The target is a cAMP-binding protein from Leptospira.

Target sequence: MLLNIFEEIGDQEILSIFSKGKVEHYKKGEFLFHEGDSPTSLDLLTEGRVQIFKYDGNSNEITMNFFSPYSLIAELAIITGIPYPASGRFITDATVIRLPLSLLKSEIKNNIALNHLLVQSLFQKVQALNMTINRGLTMDSMQRVSHFLYHLPADCPPLNHGQIASMLILRAETFSRILRQLKDLQIIDSERGQIKILNKDGLKQFL

Starting minibinder sequence: MSPFFFSKEEVKRLYDYMEKNLKMSEKTREKIDSLYEKIQEDPEENILENLLFVTYFQMSLGLEKAAEVIQQ

A model of the two together, with the target as the first chain:
């Protein structure tokens, strides 16, 4: 037992670490930062959702990740001092606590809880990549979609089909084709933006 | 394989991909090179550098592409 970094920091401890930060409110569609901006704050998402994305060479948006509360957003940029490598945009109304770089510099020297939070946040992001690698090695496209739908909570709010495809590491065209296949099998019904599971046991054949 | 860091070989795949496919500012290049050198010395001793390096590529390439490059 060399490290005990699996203990999660509770929400109230995280909020205490950010007690000197500025609470800022954003509307859906507003940017937290643009690719290439110099970082000026350490940002904690406390309400809403953030999309991390870049434009490809054809002006198409490519989603890199989504973040939900409580998450540090792009802490690698403030830690390393490099420009943001992607853009961060709110896909909901949101609340962020922004700890300015000047306060961070003084806090990081004497605040063990802040340092623990930073390492834990980076570790959690790397674990997301590890999970993606394992999923890509062990599941085909139909399995990925079927596994997601089988475990979808009954009270999940509607999700954009493109966002789901991005979460599952699938092209939108591939996701749409699989949804059509499942609909043709009468396992699901689909209307714009919502998926209803008609035969949950039918998903098991693809798991 | 440790759940806390990526191997020298995995990190090298990301670094080589960057050399061929990504444009970076000079400041970003210098930092990424510094992290890479530390990881290649000893990825287990330089866990923070490992996490920062991989997080950069996750943010720059996205989860799908970063996973593809690591698995080559």
């Amino acid at each position: 037992m060399l490290l005990n970094i699996f203990e999660e920091i509770g929400d109230q401890e995280i909020l205490s670490i950010f007690s000197k930060g500025k609470v800022e409110h954003y509307k859906k569609g507003e940017f937290l930062f643009h690719e290439g901006d110099s970082p000026t704050s350490l940002d904690l998402l406390t309400e809403g959702r953030v999309q991390i994305f870049k434009y490809d060479g054809n002006s198409n948006e490519i989603t890199m990740n989504f973040f939900s509360p409580y998450s540090l957003i792009a802490e690698l940029a403030i830690i390393t001092g490099i420009p943001y490598p992607a853009s961060g945009r709110f896909i909901t109304d949101a609340t962020v606590i922004r700890l300015p770089l000047s306060l961070l510099k003084s806090e990081i020297k004497n605040n063990i809880a802040l340092n623990h939070l930073l390492v834990q946040s980076l570790f959690q992001k790397v674990q997301a990549l590890n999970m993606t690698i394992n999923r890509g090695l062990t599941m085909d496209s139909m399995q990925r979609v079927s596994h997601f739908l089988y475990h979808l909570p009954a009270d999940c709010p509607p999700l954009n089909h493109g966002q789901i495809a991005s979460m599952l590491i699938l092209r939108a065209e591939t996701f749409s084709r699989i949804l059509r296949q499942l609909k043709d099998l009468q396992i699901i019904d689909s209307e714009r933006g919502q998926i209803k599971i008609l035969n949950k046991d039918g998903l098991k054949q693809f798991l | 394989m440790s759940p806390f860091f990526f191997s020298k070989e995995e990190v090298k795949r990301l670094y080589d991909y960057m050399e061929k496919n990504l444009k970076m500012s000079e400041k970003t290049r210098e930092k990424i090179d510094s992290l890479y050198e530390k990881i290649q010395e000893d990825p287990e001793e330089n866990i923070l550098e490992n996490l920062l390096f991989v997080t950069y590529f996750q943010m720059s390439l996205g989860l799908e592409k970063a996973a593809e490059v690591i698995q080559q």

All structures and effects on binding are computational judgments, not measurements.

The first mutant changes binder Leu48 to Ile and Leu52 to Val. Leu48 grazes target Leu122, while Leu52 rests against target Leu76, Ile79, Thr80 and Leu122. With these substitutions, the binder is expected to bind much less tightly. No reliable pose emerges. Valine may be too short for this hydrophobic patch, although Ile48 could also contribute.

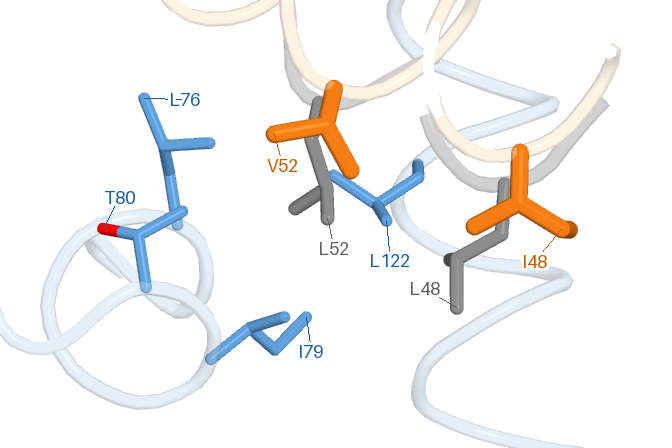
Leu52 to Val and Leu48 to Ile near target Leu76, Ile79, Thr80 and Leu122, with old side chains gray, new ones orange and target residues blue. Throughout, dashed lines are the polar contacts of just the one model drawn; some don't hold up in repeat predictions, and the text doesn't count them.

The next mutant combines Phe6 to Trp, Leu52 to Arg and Leu61 to Met. Binder Phe6 lies on target Val126, Leu129, Asn130 and Ile133, Leu52 occupies its hydrophobic patch, and Leu61 brushes target Met64. The combination is predicted to weaken binding greatly. Its placement is uncertain, and a buried charge at position 52 is one plausible cause.

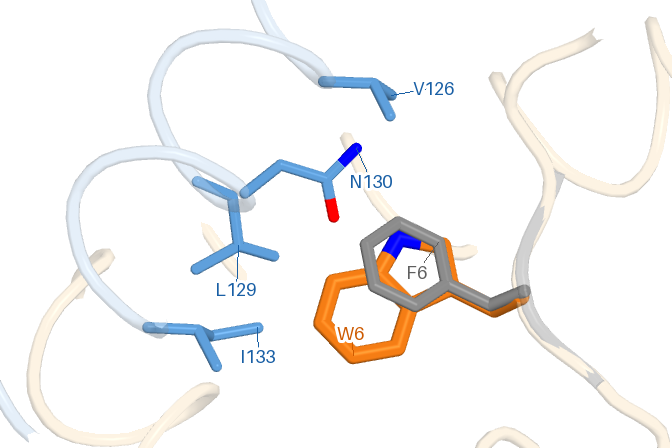
Phe6 to Trp, overlaid on the template pose, with target Val126, Leu129, Asn130 and Ile133.

Binder Thr55, which contacts target Leu76 and Leu122, changes to Phe, and Leu63, which contacts target Ala128 and Leu129, changes to Ser. If both are introduced, predicted binding falls sharply. The complex cannot be modelled reliably, perhaps because a phenyl ring overcrowds the space that threonine fits.

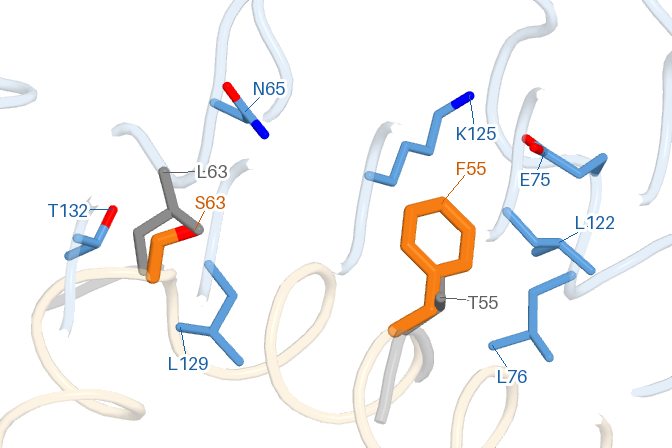
Thr55 to Phe and Leu63 to Ser, with target residues including Leu76, Leu122 and Leu129.

Leu52 to Ile is paired with Ser60 to Asn, altering the leucine in the hydrophobic patch and a serine at the fringe of target Lys54, Met64 and Pro85. The computed verdict is strongly destabilizing for binding. Asn60 hydrogen-bonds to target Lys54, but Ile52 retains only Leu76, and binder Thr55 and Met59 also lose packing. This suggests that leucine's shape matters as well as its hydrophobicity.

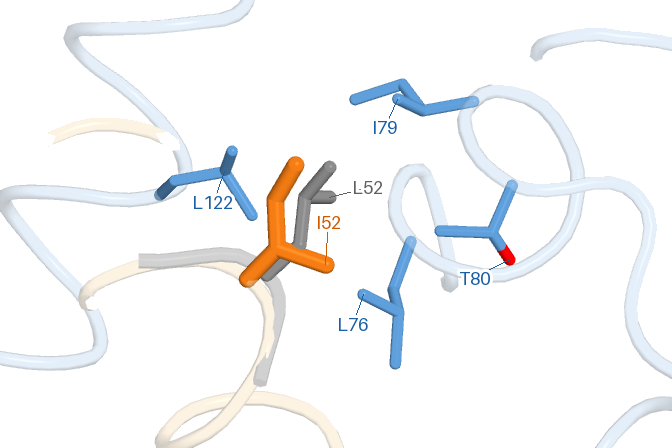
Leu52 to Ile, with target Leu76, Ile79, Thr80 and Leu122.

Another mutant carries Ser2 to Asn and Lys31 to Val. Binder Ser2 has no persistent partner, while Lys31, in helix 2, leans on target Thr80 and Ile82. Compared with the template, initially the starting design, this mutant gains predicted affinity and takes its place. Val31 keeps the same partners and Asn2 skims target Asn130, although binder Lys27 loses its hydrogen bond to the target Gly81 backbone. An uncharged side chain may better suit Ile82.

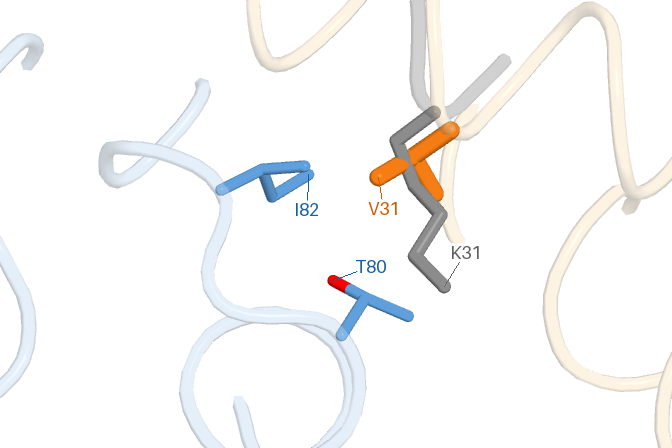
Lys31 to Val, with target Thr80 and Ile82.

Ser25 to Thr accompanies Met59 to Lys. Binder Ser25 grazes target Pro83, and Met59 nestles among target Phe33, Ile52, Ala74, Pro85 and Ala86. With this pair, the binder is expected to bind far less tightly. No dependable pose results, probably because this nonpolar pocket cannot compensate for lysine's charge.

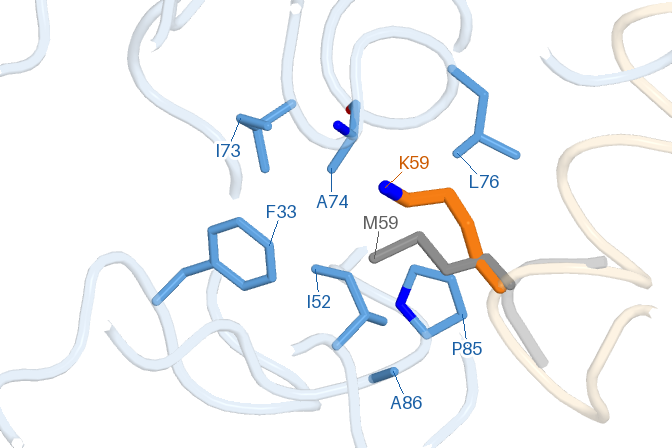
Met59 to Lys, overlaid on the template pose, with target residues including Phe33, Ile52, Ala74 and Pro85.

Binder Phe4, in the N-terminal loop, contacts target Phe6 and Phe123 and is changed alone to Asp. The substitution is predicted to improve binding and is carried forward. Asp4 only brushes target Val126 and Asn130, and binder Met1 loses contact with Asn130. The contacts do not explain the gain.

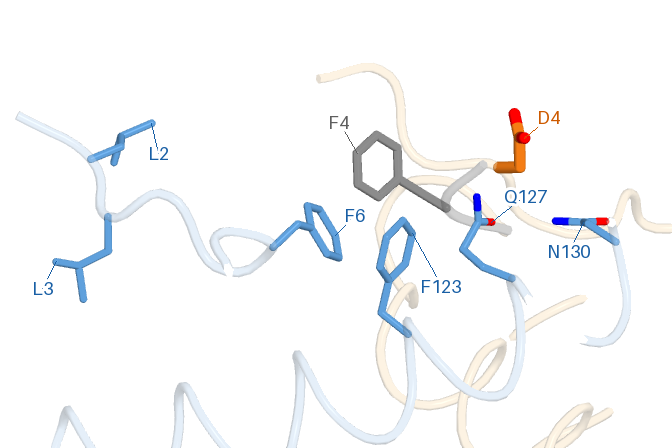
Phe4 to Asp, with target residues including Phe6, Phe123 and Asn130.

The following mutant combines Met18 to Gly, Leu63 to Thr and Gln71 to Leu. Binder Met18 has no steady partner; in helix 4, Leu63 meets target Ala128, Leu129 and Thr132, and Gln71 meets Ile133. If all three are introduced, predicted binding improves, giving a new template. Thr63 keeps Leu129 and Thr132, Leu71 adds Gly136 and Leu137, and binder Gln58 shifts its packing from Lys125 to Leu129. Broader hydrophobic coverage may help, but no substitution is isolated.

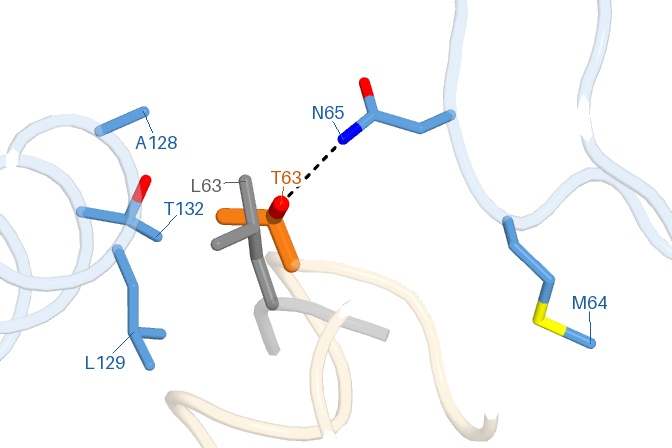
Leu63 to Thr, with target residues including Ala128, Leu129 and Thr132.

Binder Lys27, lying against target Ile82, changes to Phe, and Val54, against target Val126, changes to Tyr. The pair is computed to be strongly destabilizing for binding. No trustworthy pose is obtained, and either ring might be too bulky for its site.

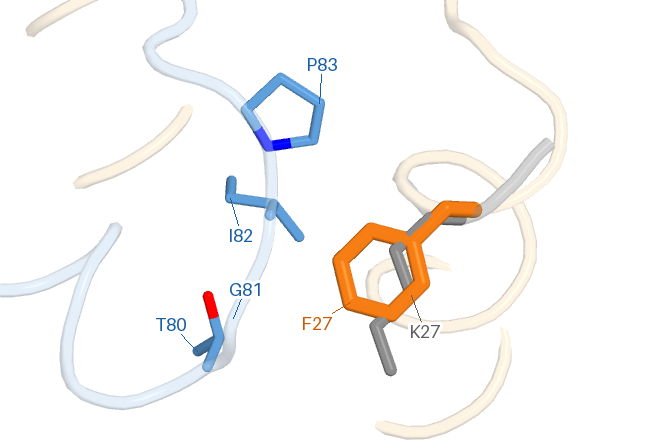
Lys27 to Phe, overlaid on the template pose, with target Thr80, Gly81, Ile82 and Pro83.

Gln58 to Ser alters a helix 3 residue that hydrogen-bonds to the target Lys125 backbone and rests on Leu129. Relative to the template, the mutant loses predicted affinity. Ser58 makes only glancing contact with Leu129 and seems too short for the hydrogen bond. New packing by binder Met59 and Glu64 does not compensate.

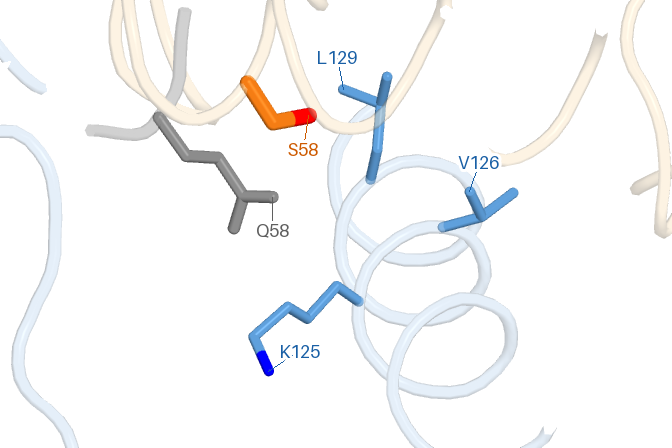
Gln58 to Ser, with target Lys125, Val126 and Leu129.

Gln58 to Arg alters the same link to target Lys125 and Leu129. With arginine, the binder is expected to bind much less tightly. Its pose is unresolved. Together with the serine result, this suggests a need for glutamine's intermediate length and neutral amide.

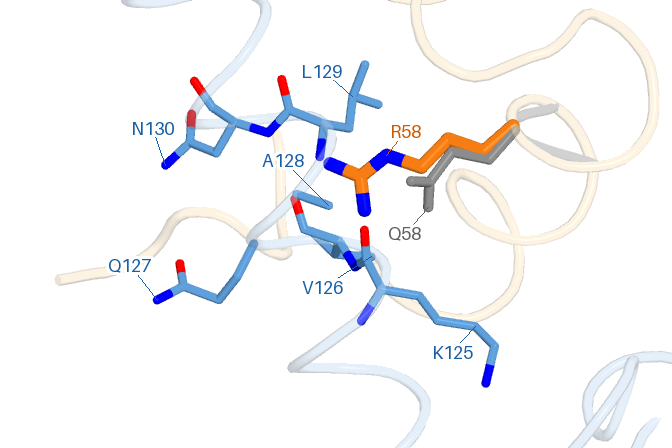
Gln58 to Arg, overlaid on the template pose, with target Lys125 through Asn130.

Ala67 to Gly is combined with Leu71 to Val. Binder Ala67 contacts target Thr132 and Ile133, and Leu71 covers Ile133, Gly136 and Leu137. The pair has little predicted effect on binding and is not retained. Both smaller residues touch the target only lightly, suggesting that close packing at this end is dispensable.

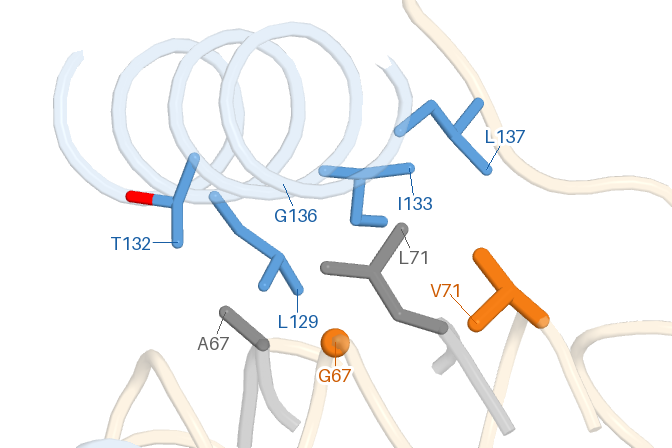
Leu71 to Val and Ala67 to Gly, with target residues including Thr132, Ile133 and Leu137.

A further mutant carries Phe5 to Leu, Val54 to Ala and Met59 to Pro. Binder Phe5 contacts target Phe6 and Phe123, Val54 meets Val126, and Met59 fills its nonpolar pocket. If these are introduced, predicted binding weakens greatly. Leu5 loses steady contact, Ala54 only skims the target, Pro59 keeps just Pro85, and the Gln58 hydrogen bond disappears. Proline may both empty the pocket and distort helix 3.

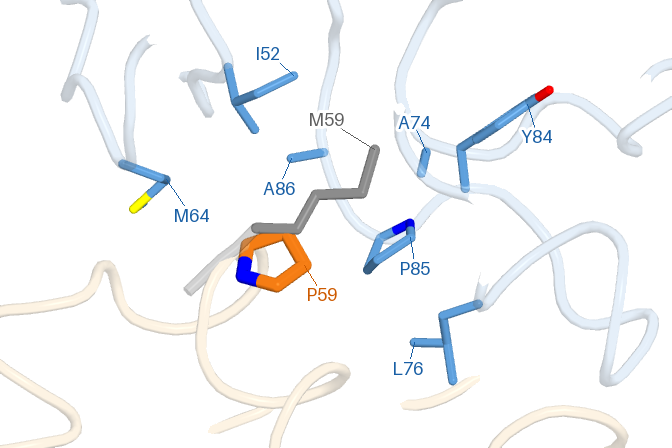
Met59 to Pro, with target residues including Ile52, Ala74, Pro85 and Ala86.

Tyr56 to Glu, Gly62 to Arg and Leu71 to Asn are made together. Binder Tyr56 lies across target Leu76, Ile82 and Pro85, Gly62 grazes Met64, and Leu71 covers the Ile133 patch. The computed verdict is strongly destabilizing for binding. No convincing pose forms. Charge on a nonpolar surface and loss of a flexible loop glycine are both possible causes.

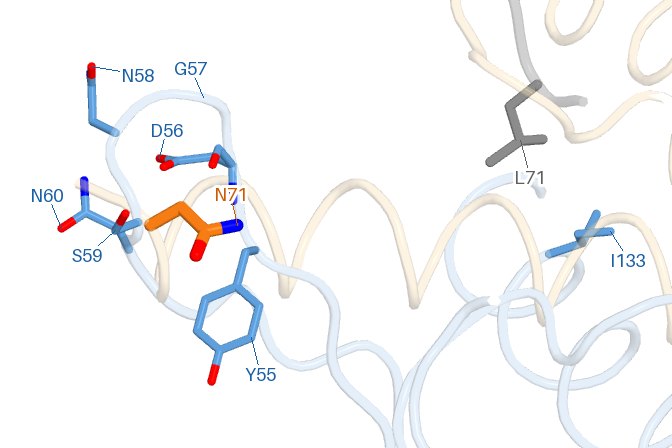
Leu71 to Asn, overlaid on the template pose, with target Tyr55 through Asn60 and Ile133.

The next combination is Asp4 to Glu, Glu64 to His and Leu71 to Ile. Binder Asp4 and Glu64 brush target Asn130 and Thr132, respectively, while Leu71 sits on the Ile133 patch. Compared with the template, predicted affinity is essentially unchanged, so the template stays. Glu4 remains peripheral and Ile71 keeps Ile133 and Leu137. His64 contacts target Thr132, Met167 and Ile169 and hydrogen-bonds to the Met167 backbone, so added contacts need not bring a net gain.

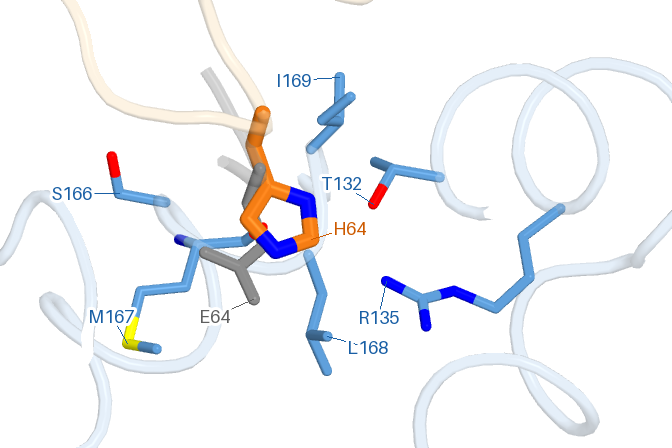
Glu64 to His, with target residues including Thr132, Met167 and Ile169.

Binder Ser60, at the fringe of target Lys54, Met64 and Pro85, changes alone to Lys. With this substitution, the binder is expected to bind less tightly. Lys60 forms a salt bridge with target Glu35 and rests on Pro85, but also approaches Lys54. Repulsion may outweigh the new attraction, though the earlier asparagine mutant leaves open a preference for small size.

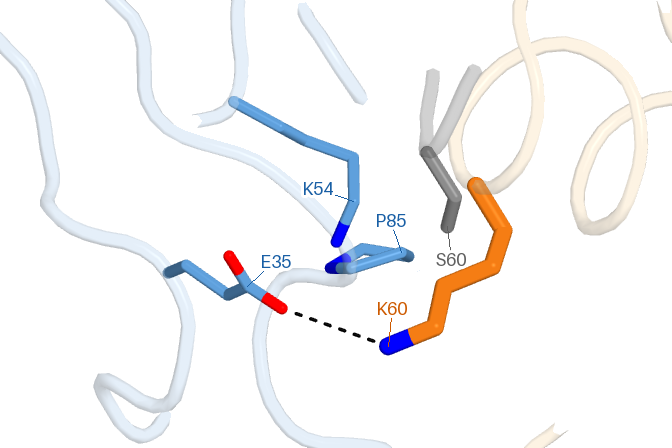
Ser60 to Lys, with target Glu35, Lys54 and Pro85.

Glu10 to Pro is paired with Tyr56 to Asp. Binder Glu10, in helix 1, has no steady partner, whereas Tyr56 spans target Leu76, Ile82 and Pro85. The pair is predicted to weaken binding greatly. Asp56 keeps only Leu76, and binder Pro3 and Leu51 lose target Phe123, despite new hydrogen bonds elsewhere. As with glutamate, an acid probably replaces the ring poorly, although proline may also disturb helix 1.

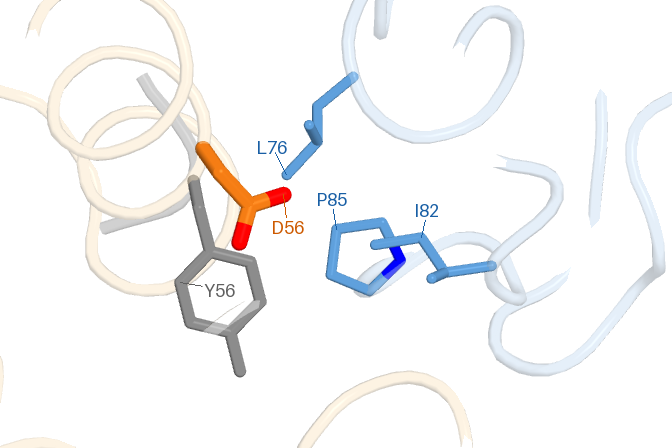
Tyr56 to Asp, with target Leu76, Ile82 and Pro85.

The best design carries Ser2 to Asn, Phe4 to Asp, Met18 to Gly, Lys31 to Val, Leu63 to Thr and Gln71 to Leu. Its interface is modelled with confidence, and its predicted binding is far better than that of the starting design.

Final sequence: MNPDFFSKEEVKRLYDYGEKNLKMSEKTREVIDSLYEKIQEDPEENILENLLFVTYFQMSLGTEKAAEVILQ

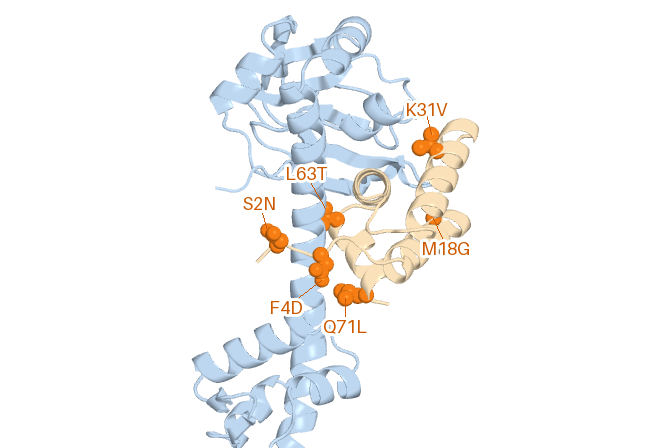
The final complex, with the target pale blue, the binder pale orange and side chains that differ from the start as orange spheres.

The predictions favor a largely hydrophobic interface centered on binder helix 3: leucine at 52 against target Leu76, Ile79, Thr80 and Leu122, tyrosine at 56 over Ile82 and Pro85, and methionine at 59 in the Phe33 pocket. Binder Leu51 and the compact Val54 and Thr55 complete this face. Most of these preferences are inferred from combined substitutions, whereas glutamine at 58, bonded to the target Lys125 backbone, is supported by single ones.

Around this core, the favored design has phenylalanines at 5 and 6, an acidic residue at 4, valine at 31, serine at 60 and threonine at 63, while leucine, isoleucine and valine all appear acceptable at 71. The predictions argue against charges at 52, 56 and 59, shortened or beta-branched residues at 52, rings at 54 and 55, proline within helices, and a positive charge beside target Lys54.